The target was a terminase from Oscillospiraceae.

Target sequence: MTINGIEFDFSTLNANDVDRMLAAQTRQQERARTEGSRYTPESDYPAWLRFQCRIFMDYLDEVLGEGASEKLGLDGSNFNACLTVSKAFAEAMAAEKASVSALIHPAEERAQVSAAQAIPAPMNREQRRAAVKAHPAVVDFRAQEAAKATRRAQLKAELEALDNA

Starting minibinder sequence: SLKEEAEKAFKELDKIKKKYLSAAENNSSEGVEELLEEAEKVYKDTKDLVKRSSGKMSEIAQVLRNSARMAEWYVASYLLQVYQRAKQ

Co-folded model of the target and the binder:
């Protein structure tokens, strides 16, 4: 698979590679939940960013091979670079599946299939039920919003009490 | 006015948070890239508001900026998951 002009030993058409990727996604989510609780953006935002970059880079190295994240230009400090690489990886997977579809379908239909696959397909019903039940980021978000609700209401009241400047 | 800018930021953050929850709870990828752009804009606007404010307004603006950065992070982290989903 080619990502940003770099070749990696990974294919969406290889079941072992897909199994490895799904396992790595689970480990990344687990690390975010368990290790990530030690950081808050308010207390140490740079450390929080470095942590998020690290778990994504470890994910990439697990999936694409040792040193993959460094070959893709990730240094552990720039989360926007992580988003760009993640998007490029998703696009490479979609292009690989579109290549198989192009071998089966006429060239005129290739553009329609590619457009339908440009955004990752939604999970099937069974996968969505499992994912919704085990979505720890939403649980964390709701907990943080509940914890901040009083302070938010206080700040809104303070804002309303201020004279226009 | 600075007050009106802060009030607008409160409203935009509420909208972003609601859209995030709707997308993440339903495993929807629809509009998530645009939602990230909305969160980035509010962060930029509140960061600028901090620079132009003082006293209590600066304190409020800093909390709004931090809240906007948090919203941006939740949306960006969800967008990362959207990109990572394998098509089976």
């Amino acid at each position: 698979m080619t990502i940003n002009g770099i070749e990696f030993d990974f294919s969406t058409l290889n079941a072992n590679d897909v199994d490895r990727m799904l396992a790595a996604q689970t480990r990344q989510q687990e690390r975010a939940r368990t290790e990530g609780s030690r950081y808050t953006p308010e207390s140490d935002y740079p450390a929080w960013l470095r942590f998020q970059c690290r778990i994504f880079m470890d994910y990439l190295d697990e999936v694409l091979g040792e040193g993959a994240s460094e070959k893709l230009g990730l240094d552990g400090s720039n989360f926007n670079a992580c988003l760009t690489v993640s998007k490029a990886f998703a696009e490479a997977m979609a292009a690989e599946k579109a290549s198989v579809s192009a071998l089966i379908h006429p060239a005129e239909e290739r553009a329609q299939v590619s457009a339908a696959q440009a955004i990752p397909a939604p999970m099937n019903r069974e996968q969505r039920r499992a994912a919704v039940k085990a979505h720890p980021a939403v649980v964390d978000f709701r907990a943080q919003e509940a914890a901040k609700a009083t302070r938010r209401a206080q700040l809104k009241a303070e804002l309303e009490a201020l004279d226009n400047a | 006015s600075l007050k009106e800018e802060a009030e607008k930021a409160f409203k935009e953050l509420d909208k972003i948070k609601k859209k995030y929850l709707s997308a993440a709870e339903n495993n929807s990828s629809e509009g998530v890239e645009e939602l990230l752009e909305e969160a980035e804009k509010v962060y930029k606007d509140t960061k600028d508001l901090v620079k132009r404010s003082s006293g209590k307004m600066s304190e409020i603006a800093q909390v709004l900026r931090n809240s906007a950065r948090m919203a941006e992070w939740y949306v960006a982290s969800y967008l990362l998951q959207v990109y990572q989903r394998a098509k089976q």

All structures and effects on binding described here were computed predictions, and none was measured.

## K56Q

In the binder's third helix, K56 lay against target E158 and L162 and formed a salt bridge with E158. The K56Q mutant was about as good a predicted binder as the starting design, which remained the parent sequence. Glutamine kept only the L162 contact, while binder W73 gained packing and a hydrogen bond with target Y45, and binder S77 met target W48. The salt bridge seemed dispensable, or else these gains offset its loss.

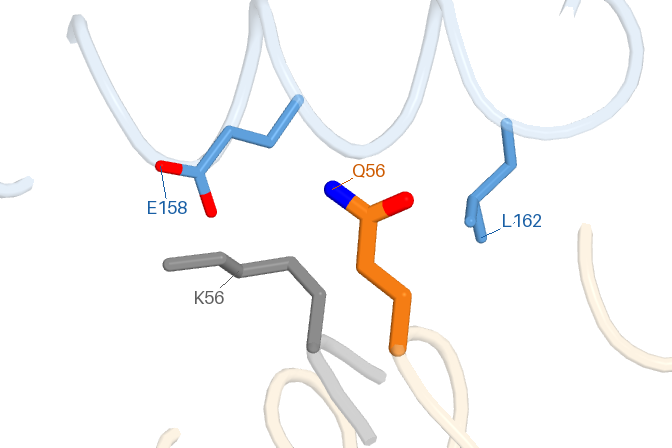
K56Q beside target E158 and L162, with the old side chain in gray, the new one in orange and target residues in blue. Here and below, any dashes link polar atoms that lie close in one sampled model; the description keeps to bonds found in a majority of the models.

## Y74L

Farther along that helix, Y74L replaced a tyrosine that hydrogen-bonded to target D140 and rested against target F141. The result was a poorer predicted binder. No reliable complex could be modelled, but leucine has neither a hydroxyl nor an aromatic ring, and either loss could have mattered at this partly polar site.

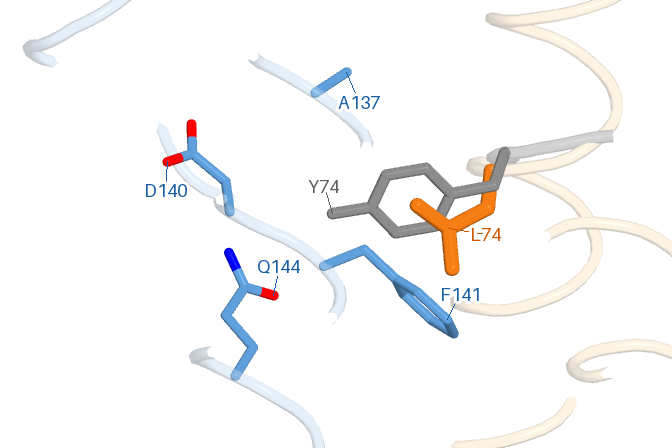
Y74L with target A137, D140, F141 and Q144.

## K17H+Y83D

Binder K17, in the first helix, touched target F141 and formed a salt bridge with E145, while binder Y83, in the third, lay against target S86 and K87. Combining K17H+Y83D gave a poorer predicted binder, whose placement was uncertain. Histidine is short and mostly neutral, and aspartate lacks tyrosine's broad packing surface, so either substitution, or both, may have been responsible.

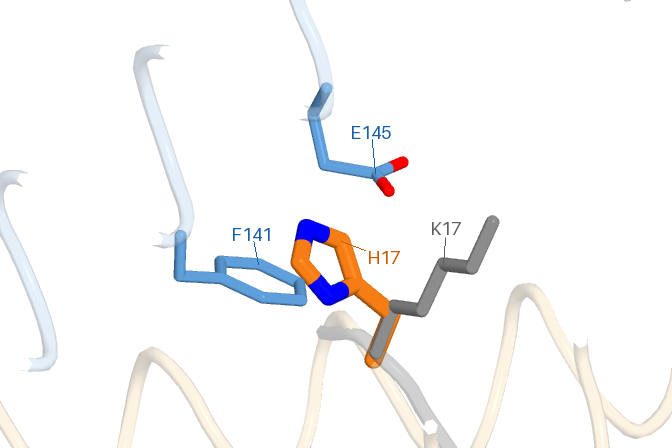
K17H near target F141 and E145, with the mutant laid onto the pose of the parent sequence.

## S29I+R69I

S29I+R69I altered a binder loop serine with no consistent target contact and a third-helix arginine that leaned on target Y45. This mutant was a poorer predicted binder than the parent sequence and had no dependable bound model. Isoleucine may have been too short to lie along the Y45 ring, or may have disturbed the loop; the two effects were not separated.

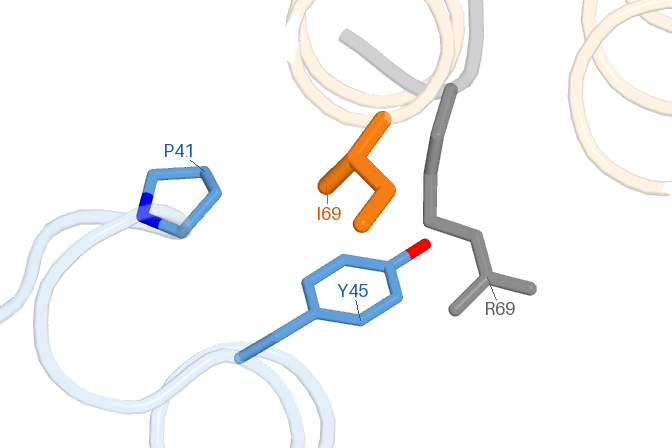
R69I beside target P41 and Y45.

## Y20I

Y20I exchanged a first-helix tyrosine, which contacted target F141, for a branched aliphatic residue. It produced a poorer predicted binder. The new contacts could not be established, but a flat ring plausibly suited the target phenylalanine better than the shorter isoleucine did.

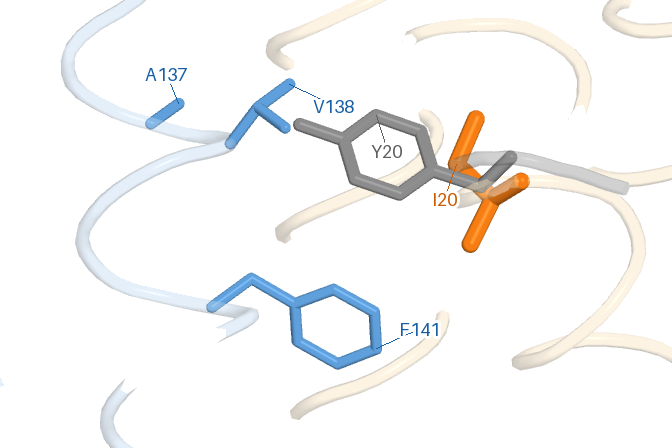
Y20I with target A137, V138 and F141.

## L21E

The adjacent binder residue, L21, nestled against target F141 and R142. With L21E, the design became a poorer predicted binder and lacked a well-defined position on the target. Although glutamate could in principle pair with R142, placing a charge beside F141 probably cost more than such a pairing could return.

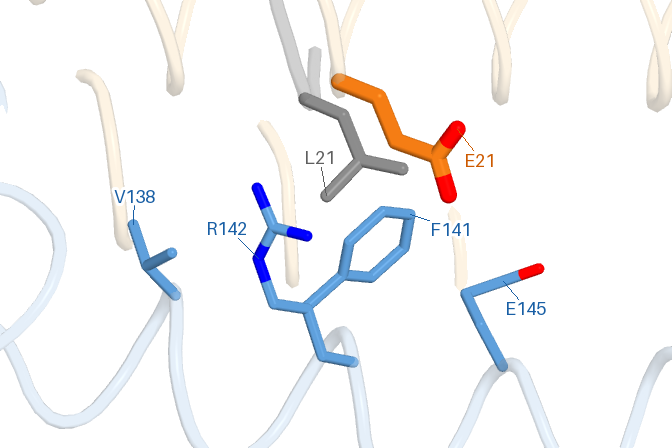
L21E among target V138, F141, R142 and E145.

## N27Y

In the loop after the binder's first helix, N27Y enlarged an asparagine that touched target R128. The mutant was a comparable predicted binder, and the parent sequence was retained. Tyrosine met target M123 and A131 instead, apparently trading one peripheral contact for others of similar worth.

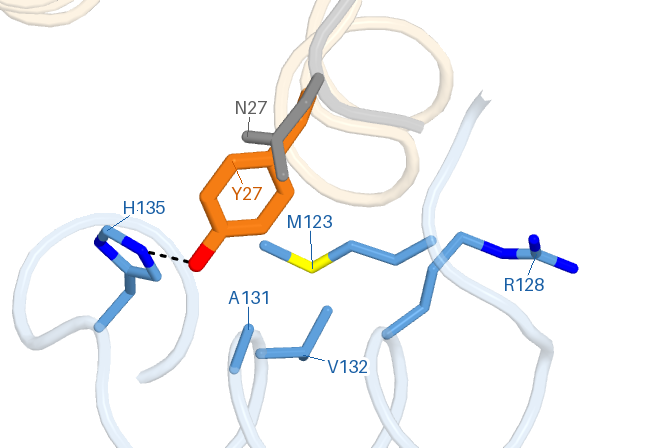
N27Y with target M123, R128, A131, V132 and H135.

## D14W

D14, in the binder's first helix, formed a salt bridge with target R152. The D14W mutant proved a poorer predicted binder, with no trustworthy model of its contacts. Tryptophan removed a complementary charge and added bulk at a polar site, either of which could explain the decline.

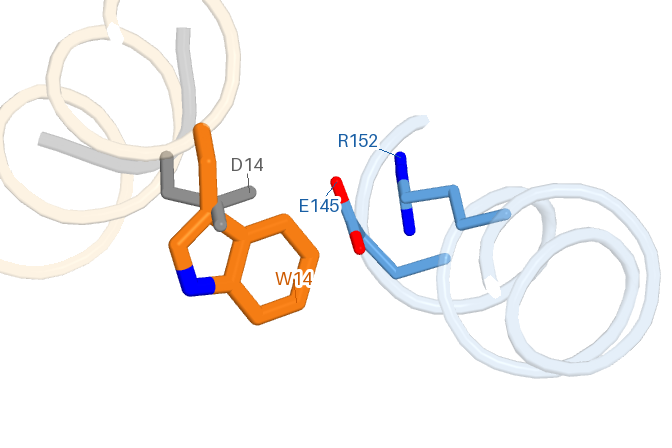
D14W near target E145 and R152.

## K87G

At the end of the third helix, binder K87 only grazed target K97. K87G made a far better predicted binder and became the parent sequence. Glycine lightly approached target T12, M21, M93 and K97, and neighbouring binder Q88 gained a backbone hydrogen bond to K97. Removing a positive charge near a target lysine, and freeing the backbone, may have let the binder's terminus settle against the surface.

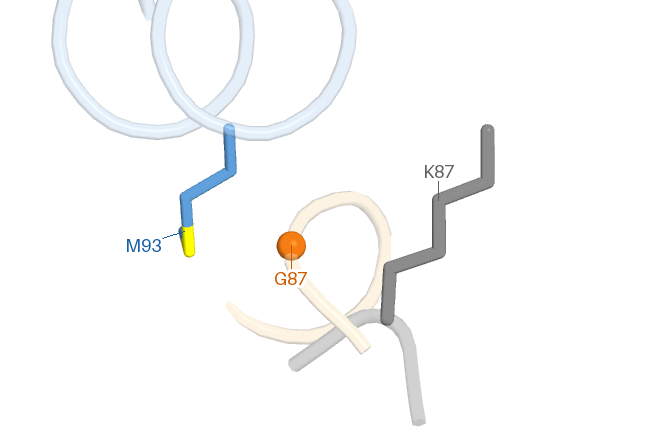
K87G near target M93, with the previous binder laid onto the new pose.

## E33D+Q88M

Binder E33, in the second helix, formed a salt bridge with target K87. The binder's terminal Q88 touched target L22 and hydrogen-bonded to target Q25, besides its backbone bond to K97. E33D+Q88M was a poorer predicted binder than the parent sequence carrying K87G.

Aspartate had no stable partner. Methionine kept the L22 contact and the backbone bond and reached target M21, but lost the bond to Q25; elsewhere, binder W73 gained contact with target Y45. The lost polar interactions probably outweighed the added packing, although neither substitution was tested alone.

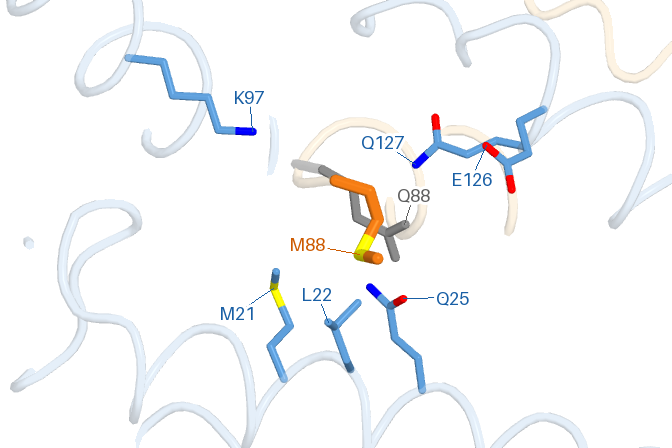
Q88M with target M21, L22, Q25, K97, E126 and Q127.

## S67D+W73G

S67D+W73G changed two third-helix residues: S67 had no lasting target contact, whereas W73 lay against target P41 and W48. A far better predicted binder resulted, and both substitutions joined K87G in the parent sequence.

D67 formed salt bridges with target K148 and R152, despite the like charge of nearby target E145, and G73 merely brushed target Y45 and W48. Binder Y74 exchanged its hydrogen bond to target D140 for one to E42 and gained packing against P41 and E42, while binder I60 lost contact with target E158. The new charge pairs offered one explanation, and closer seating without the bulky tryptophan another. The gain could not be assigned to either substitution alone.

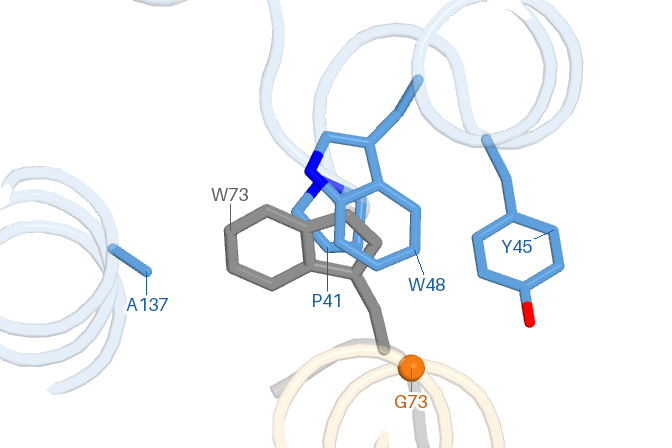
W73G among target P41, Y45, W48 and A137.

## L80M

Binder L80, in the third helix, occupied a hydrophobic patch formed by target F56, F79 and L83. As a predicted binder, L80M was on a par with the parent sequence and was not carried forward. Methionine preserved those contacts and added target C82 and S86, suggesting that leucine already filled the site adequately.

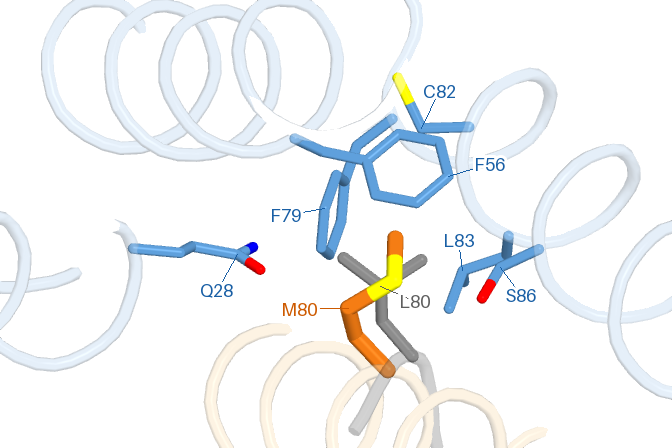
L80M with target Q28, F56, F79, C82, L83 and S86.

## S77N

One helical turn earlier, binder S77 touched target W48 and hydrogen-bonded to target Q52. S77N yielded a similar predicted binder, leaving the parent sequence unchanged. Asparagine stayed against W48 but lost the hydrogen bond, which therefore seemed to contribute little.

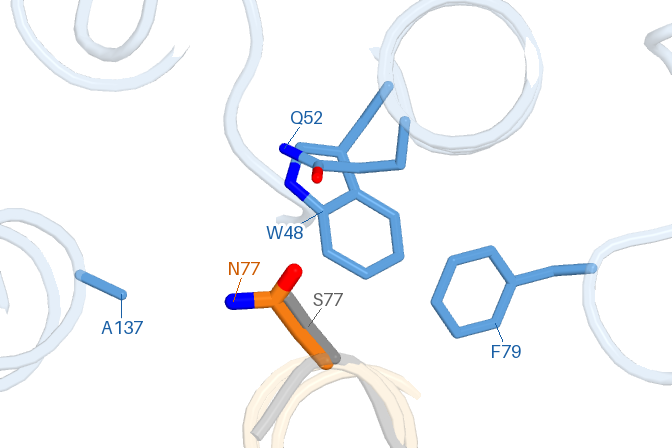
S77N near target W48, Q52, F79 and A137.

## M70I

M70I replaced a third-helix methionine that spanned target P41, E42 and Y45. The mutant was neither a clearly better nor a clearly poorer predicted binder, and was not kept. Isoleucine retained P41 and E42 but lost Y45, while binder I60 regained target E158. A shorter hydrophobic side chain apparently sufficed here.

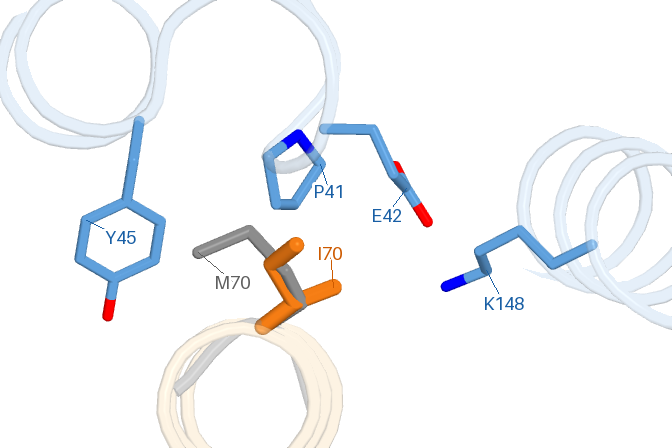
M70I beside target P41, E42, Y45 and K148.

## K56L+L80G

In the parent sequence, binder K56 paired with target E158, touched L162 and sat near the like charge of target R151; binder L80 contacted target F56, F79 and L83. K56L+L80G was a far poorer predicted binder.

L56 still touched E158 and L162, without the salt bridge, and G80 only skimmed target L83 and S86. Binder Y74 lost its packing and hydrogen bond with target E42, and binder L79 lost target L83. Since K56Q had earlier shed the salt bridge without evident cost, an emptied hydrophobic patch or a helix loosened by glycine was a plausible cause, although L80G was never tested alone.

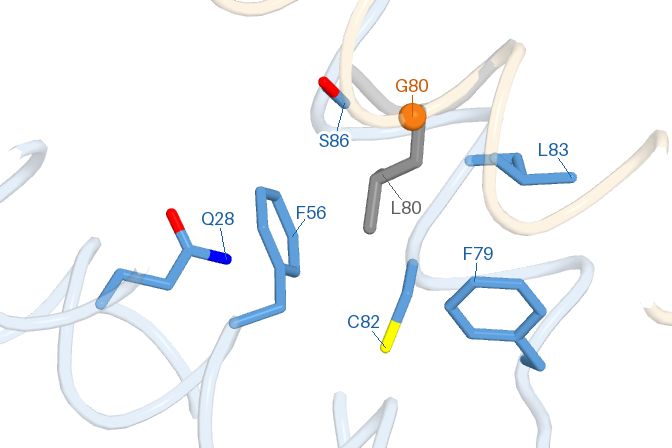
L80G with target Q28, F56, F79, C82, L83 and S86.

## The resulting design

The best design overall carried S67D+W73G+K87G and was a far better predicted binder than the starting design, with a confidently modelled interface.

Final sequence: SLKEEAEKAFKELDKIKKKYLSAAENNSSEGVEELLEEAEKVYKDTKDLVKRSSGKMSEIAQVLRNDARMAEGYVASYLLQVYQRAGQ

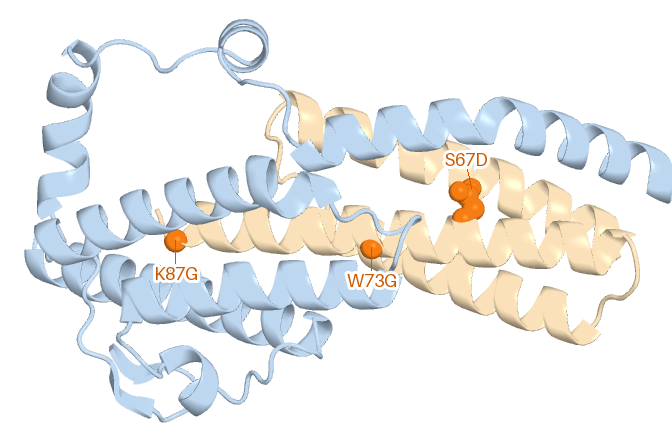
The whole final complex, with the target in pale blue, the binder in pale orange and side chains that differ from the start as orange spheres.

The predictions favored a binder that covered the target's hydrophobic patches with its first and third helices. Around target F141, they preferred tyrosine at binder positions 20 and 74 and nonpolar leucine at 21. The patch of target F56, F79 and L83 accepted leucine or methionine at binder position 80. Binder F10 and I60 covered target L155 and L159 in the model, although neither was varied.

They also favored acidic residues at binder positions 14 and 67, facing the basic stretch of target K148, R152 and K156, and glycine at binder positions 73 and 87, with the evidence for 67 and 73 coming only as a pair. Binder K17, E33, R69, Y83 and Q88 appeared worth retaining, though each was changed only in a double mutant. Positions 27, 56, 70 and 77 each tolerated an alternative.

The changes to avoid, on these predictions, were removing aromatic rings or adding a negative charge beside target F141, replacing binder D14 with a bulky neutral residue, and probably stripping the side chain from binder position 80.